The target is the LtfC/p132/Gp6 beta-sandwich domain-containing protein from Nocardia.

Target sequence: MTDQKQLGFDPINRTLVLSKGADFVHTVALADGPGFPTGTAVRIILLDATETVLDTWSAVLTTTEARFVIQSELADLIPAGAKYRLYVSYPTTPTTEYLWFYGAVRRKQ

Starting minibinder: SLEELLAQARSAEEKELRRQYLAQKAVFEDFMRLASEMEELHLAKSKSEEMKAKIRRAYAAQKQLKRDAFSEHMAEIRRQFLRARSQ

The predicted pose of the binder on its target:
């Protein structure tokens, strides 16, 4: 592929799945390269249908992974019909924000 | 304190470690502020003292995970700084 048809970072649409009583456990892992720079933040913003923030979830990072462990007591508060956006904030001055994933929250229960 | 130690940074390696500390501290402080705001929001919406207790425990657990990670990172920065100083 020698030509690019888009400008800017292209986020991935994926469904975030929640089940009543289950923790939300998910790892975003880097495949290659030097890893997350020190000071990087990885967050999921949960939104209702009117784009009002329901919660903000933060990952715990290693050099190559951003791991979410969100207790079910908090995850259960997110209603069906919610949406999410997962941002990676790089520690430049000012910070550089990328939207990596976005989509619907789907409740299995 | 680690901040006092890092204030003495001289070499490029030492100054980079100070920058890393400050960046990580800023992320940690932002998290703690956001978590407290979200906890307050959920407590205000809660219908019972039992649910409020669950919310408080859940946010305490989230905060503790972040404190442990930040403490480990600070310990690693201190080790790297002392190693750099000894070269």
């Amino acid at each position: 592929m020698t030509d690019q048809k888009q400008l800017g970072f292209d986020p991935i649409n994926r469904t975030l799945v929640l089940s009543k009583g289950a923790d939300f456990v998910h790892t975003v892992a880097l495949a290659d390269g030097p890893g997350f720079p020190t000071g990087t933040a990885v967050r999921i913003i949960l939104l209702d249908a009117t784009e009002t923030v329901l919660d903000t979830w933060s990952a715990v990072l290693t050099t190559t992974e951003a791991r979410f462990v969100i207790q079910s007591e908090l995850a259960d508060l997110i209603p069906a019909g919610a949406k999410y956006r997962l941002y990676v904030s790089y520690p430049t001055t000012p910070t550089t924000e990328y939207l990596w994933f976005y989509g619907a929250v789907r409740r299995k229960q | 304190s680690l901040e006092e130690l890092l204030a003495q940074a001289r070499s490029a390696e030492e100054k980079e470690l100070r920058r890393q500390y400050l960046a990580q501290k800023a992320v940690f402080e932002d998290f703690m502020r956001l978590a407290s705001e979200m906890e307050e929001l959920h407590l205000a919406k809660s219908k019972s003292e039992e649910m409020k207790a669950k919310i408080r425990r859940a946010y305490a657990a989230q905060k503790q995970l972040k404190r442990d990670a930040f403490s480990e990172h600070m310990a690693e920065i201190r080790r790297q700084f002392l190693r750099a100083r000894s070269q």

All structures and binding changes here are computer predictions, not laboratory measurements.

Problem: The starting binder is the first template, the design to beat. What do the mutations L34Q in helix 2 and K66H in helix 3 do to it?

Solution: Predicted affinity is much higher, and this candidate becomes the template. Where L34 only grazes target R43, Q34 hydrogen-bonds to target S58 and the T56 backbone. H66 trades lysine's bond to the target's A59 backbone for one to the S58 backbone, and rests against S58 and V60. Both plausibly suit this strand's available polar groups, though their contributions cannot be separated here.

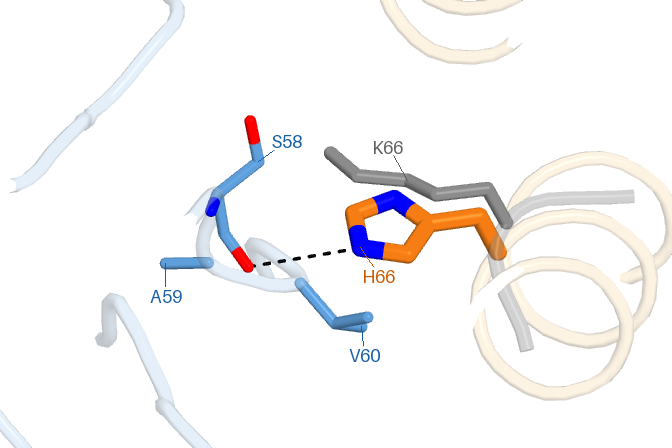
K66H beside target S58, A59 and V60, with the old side chain gray, the new one orange and target residues blue. Here and below, any dashes link polar atoms that lie close in one sampled model; the discussion ignores those that don't recur across predictions.

Problem: How does the template respond to A23S, M38V, M51F and L65A?

Solution: Computed binding goes down sharply, and no reliable bound structure emerges. In the template, M38 lies against target D55, while the other three make only glancing contact. A shorter, branched valine may fail to reach D55.

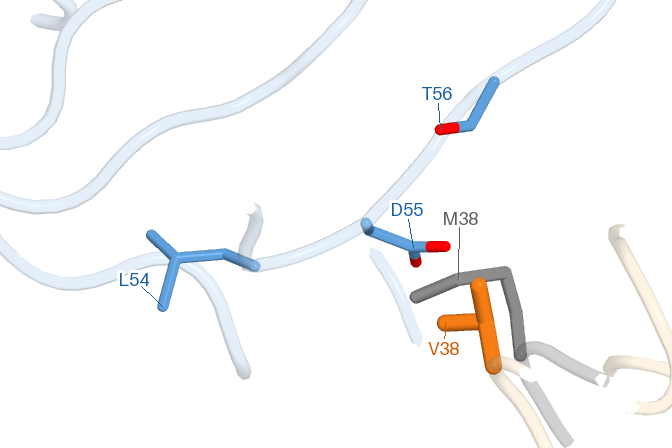
M38V near target L54, D55 and T56.

Problem: What follows from Q24E and L41F, both in helix 2?

Solution: The pair is predicted to be harmless but no help, so the template stays. E24 meets target T38 as glutamine does, and F41 only brushes target L54, leaving the interface much as it is.

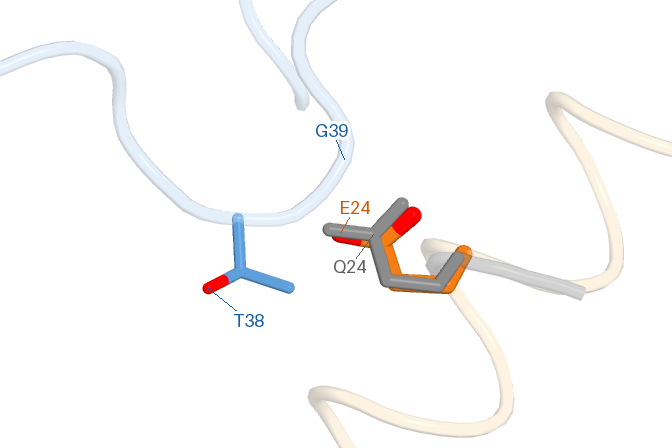
Q24E near target T38 and G39.

Problem: How does a candidate with Q34H, Y59L, A61T and H66Y fare?

Solution: Its predicted affinity is lower. Binder positions 34, 59 and 66 lose their hydrogen bonds to target D55, T56 and S58, while T61 still touches target Q71. These losses seem to outweigh new contacts from binder F31 and Q62.

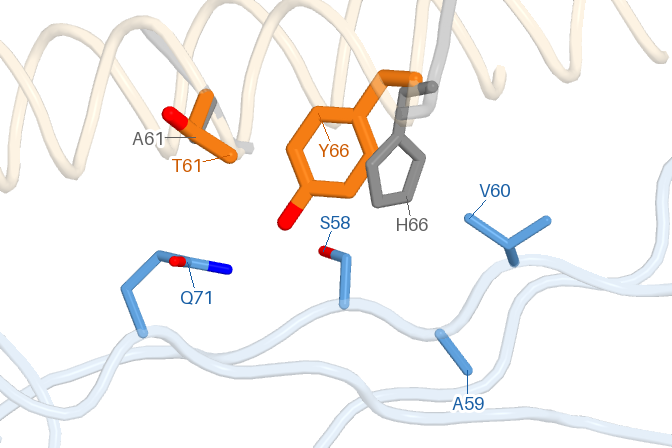
H66Y and A61T with target S58, A59, V60 and Q71.

Problem: What happens with V27I, I55Q, A58I and L65R?

Solution: The set is predicted to be very harmful, and the binder's placement becomes uncertain. The template's V27 sits against target G39, and its A58 against target Q71 and L74. Isoleucine may crowd either spot.

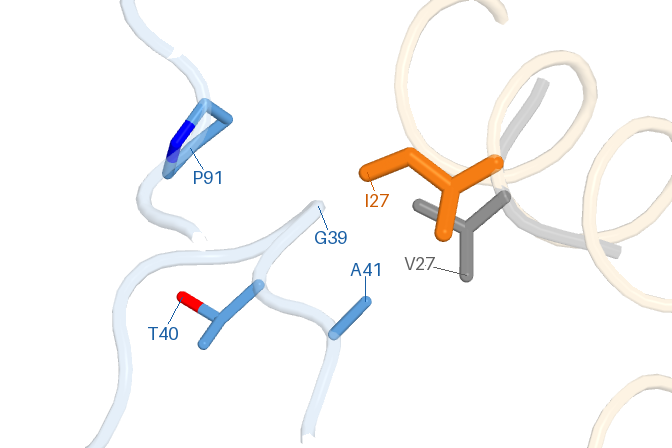
V27I laid onto the template's pose, near target G39, T40, A41 and P91.

Problem: Q20T and A61S each introduce a hydroxyl group. What is their effect?

Solution: Computed binding goes down. T20 retains the contact with target T38, but S61 scarcely reaches target Q71, where alanine sits snugly. Both new residues also favor helices less, which may contribute.

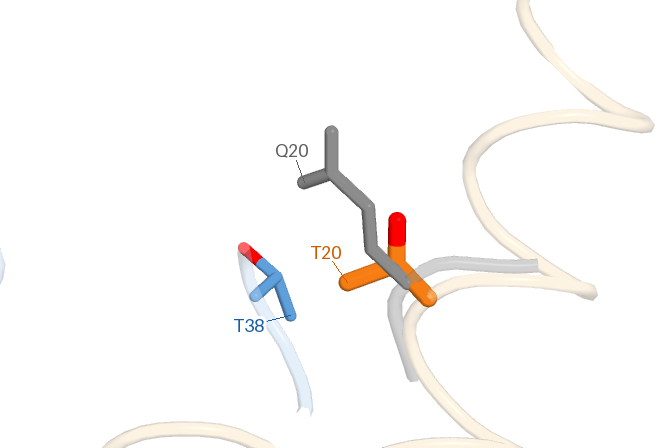
Q20T beside target T38.

Problem: Where do R18L, Q34L, Y59N and A61M take the design?

Solution: Predicted affinity is far lower, with no dependable complex to inspect. Leucine cannot form Q34's hydrogen bonds, asparagine probably cannot span target D55 and L74 as Y59 does, and methionine may crowd target Q71. Binder R18 has no lasting contact to lose.

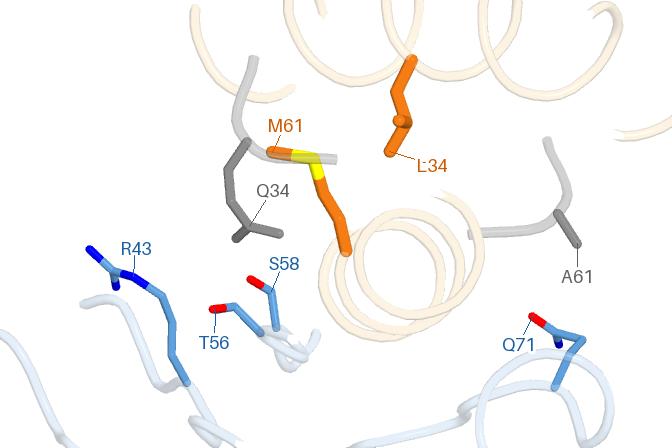
Q34L and A61M on the template's pose, with target R43, T56, S58 and Q71.

Problem: What comes of A23V, V27L, K54Q and Q62L?

Solution: Computed binding drops steeply, and the binding mode is unresolved. Leucine cannot replace Q62's hydrogen bond to the target's V69 backbone. Added bulk near target G39, or the loss of positive charge beside target E73, could also matter.

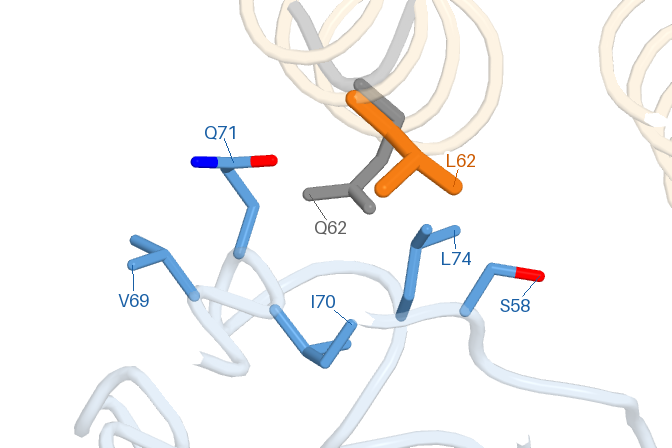
Q62L on the template's pose, near target V69, I70 and Q71.

Problem: How do Q20N, V27Y, Y59K and Q62K compare with the template?

Solution: They are predicted to be strongly harmful. No trustworthy structure results, but the template suggests reasons: a large ring arrives beside target G39, and two neighboring positive charges replace side chains that cover the target's hydrophobic I70 and L74.

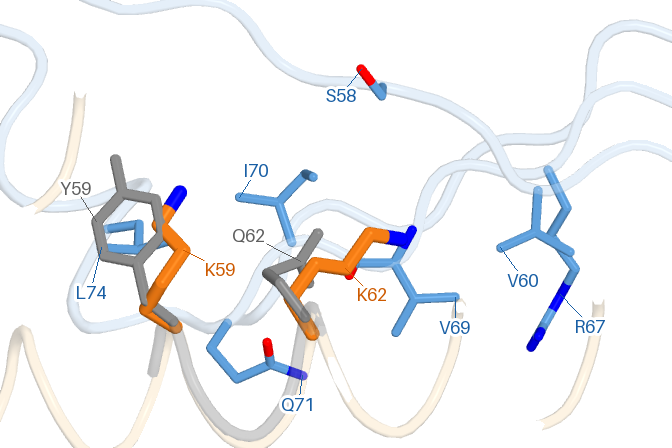
Q62K and Y59K on the template's pose, near target V69, I70 and L74.

Problem: What about Q34N, H42I, Q62Y and H73V?

Solution: Predicted affinity is about the same, and the template is kept. Binder positions 34, 42 and 73 lose their hydrogen bonds. Y62 stays against target I70 and bonds to the target backbone at S58 instead of V69, while binder I55 settles onto target L77. The new contacts may offset the losses.

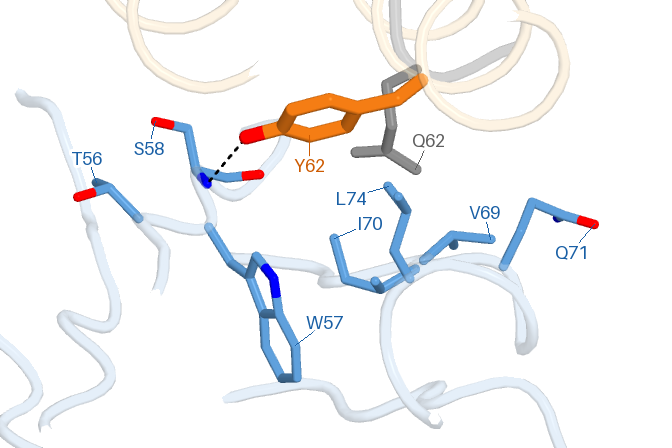
Q62Y among target S58, V69, I70 and Q71.

Problem: What does leucine do at two sites, through M38L and A58L?

Solution: Computed binding goes down a long way. L38 adds contact with target T56 and L58 with target E73, yet binder Q34 and H42 lose their hydrogen bonds. Extra bulk may shift the helices, so more contact need not mean a better fit.

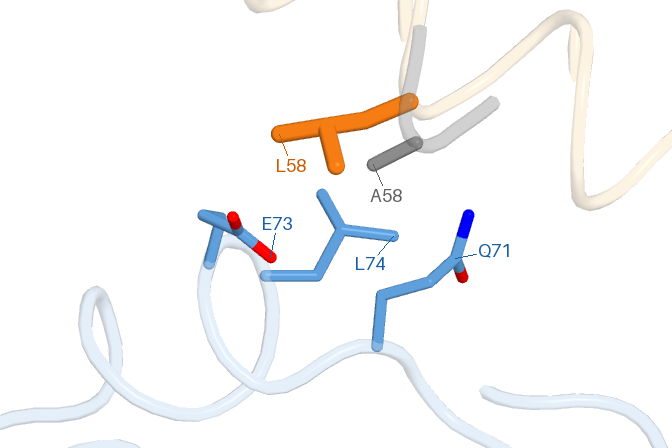
A58L beside target Q71, E73 and L74.

Problem: How do Q24M and Q34L, two swaps of amide for hydrophobe, turn out?

Solution: They are predicted to be harmless, without displacing the template. M24 still meets target T38, and L34 touches target T56 without glutamine's hydrogen bonds. Those bonds thus look dispensable here, hinting that K66H supplies much of the first candidate's gain.

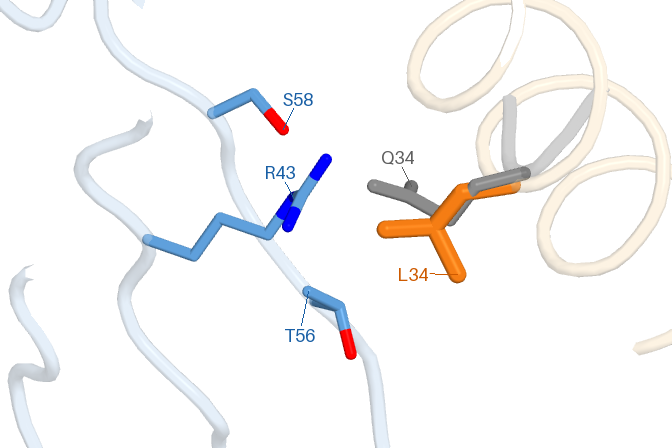
Q34L near target R43, T56 and S58.

Problem: What is the result of pairing Q34D with A58M?

Solution: Predicted affinity is much lower. D34 loses steady contact, M58 extends to target E73, and binder A61 leaves target Q71. Since other candidates tolerate losing Q34's bonds, bulk at binder position 58 is a likely cause, though aspartate's charge may share the blame.

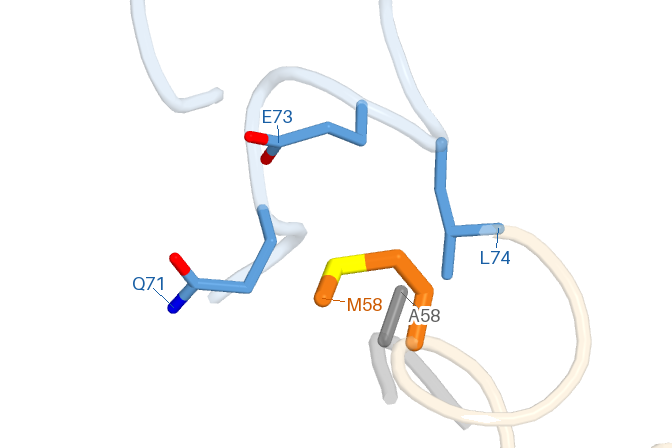
A58M beside target Q71, E73 and L74.

Problem: How does the template take Q24K, K54Y, A58L and Q62Y?

Solution: Computed binding falls heavily, leaving no clear docking arrangement. Q62Y is tolerated in an earlier combination, so suspicion falls more on leucine crowding target Q71 and L74, or on removing lysine beside target E73.

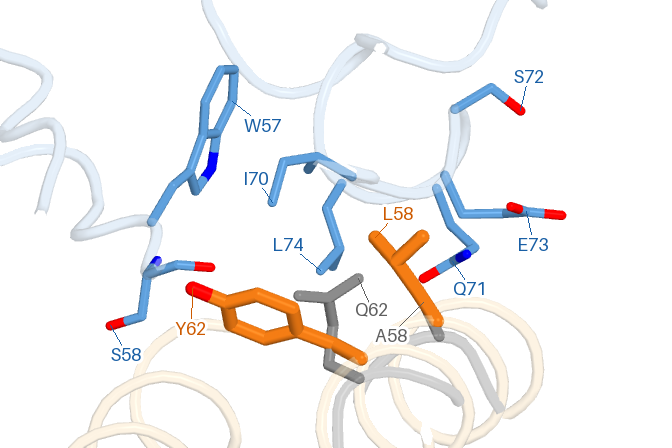
Q62Y and A58L on the template's pose, with target I70, Q71, E73 and L74.

Problem: What do I55M, A58S, A61E and A69M, all in helix 3, bring?

Solution: This candidate has far lower predicted affinity and cannot be placed reliably. The template's three alanines lie against target V60, Q71 and L74, where larger or more polar side chains may fit poorly.

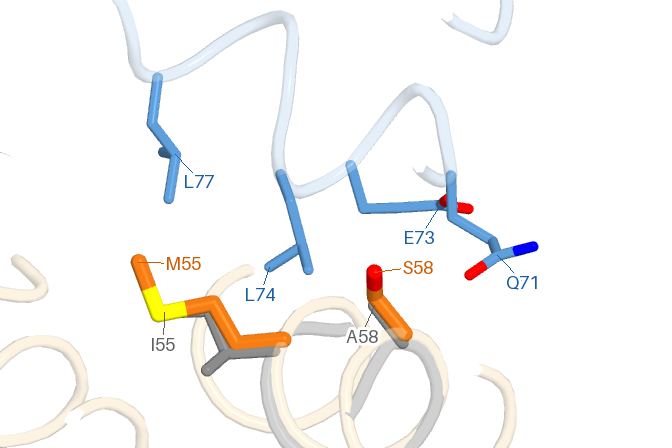
A58S and I55M on the template's pose, with target Q71, E73, L74 and L77.

Problem: What happens with E16D, L41F, H42N and H73K?

Solution: Computed binding goes up, making this candidate the template. F41 rests on target L54, where leucine has no steady contact. N42 gives up histidine's bond to target D55 but stays against L77, K73 preserves the bond to the target's L61 backbone, and D16 remains out of contact. Binder Q34 gains a hydrogen bond to target R43, while binder A23 and I55 close onto target T38 and L77. L41F brings no gain alongside Q24E, so the benefit may depend on its companions.

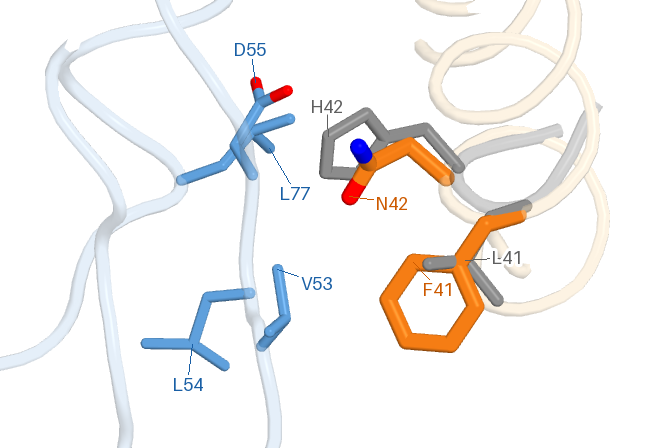
H42N and L41F with target V53, L54, D55 and L77.

Problem: How does this template respond to V27H and A58I?

Solution: The mutations are predicted to be very harmful, and no credible complex emerges. Both enlarge side chains already touching the target, at G39 and at Q71 and L74, so crowding is again plausible.

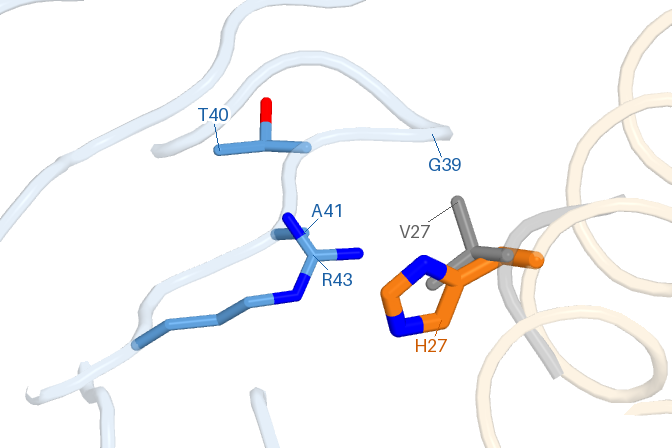
V27H on the template's pose, near target G39, T40, A41 and R43.

The best design carries E16D, L34Q, L41F, H42N, K66H and H73K, and its predicted affinity is much higher than the starting binder's.

Final sequence: SLEELLAQARSAEEKDLRRQYLAQKAVFEDFMRQASEMEEFNLAKSKSEEMKAKIRRAYAAQKQLHRDAFSEKMAEIRRQFLRARSQ

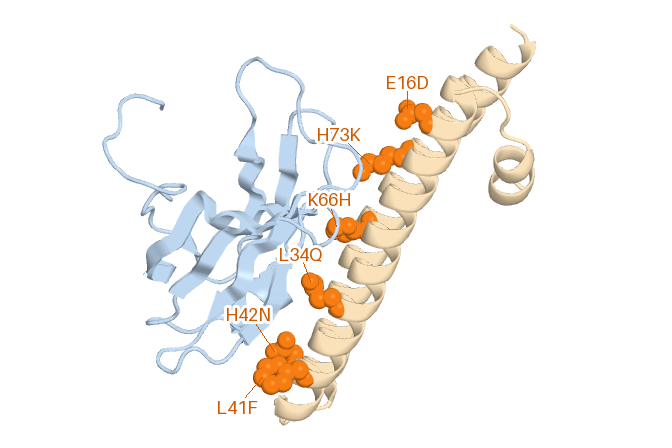
The final complex, with the target pale blue, the binder pale orange and side chains that differ from the start as orange spheres.

The predictions favor two binder helices that combine close packing with hydrogen bonds, many to the target's backbone. Binder H66 bonds to the backbone at target S58, Q62 at V69 and K73 at L61, while binder Y59 bonds to target D55 and covers L74. Hydrophobic side chains complete the surface, with binder F31, M38, F41 and I55 against target S58, D55, L54 and L77, respectively. Binder positions 24 and 34 accept some polar and nonpolar alternatives, and positions 42, 62 and 73 can vary in the right combination.

Where the binder approaches closely, the predictions favor compact side chains: valine at 27 and alanine at 58 and 61. They argue against replacing Y59 and, most of all, against adding bulk at binder position 27 or 58. Every candidate that does so has lower predicted affinity, although each carries other mutations too.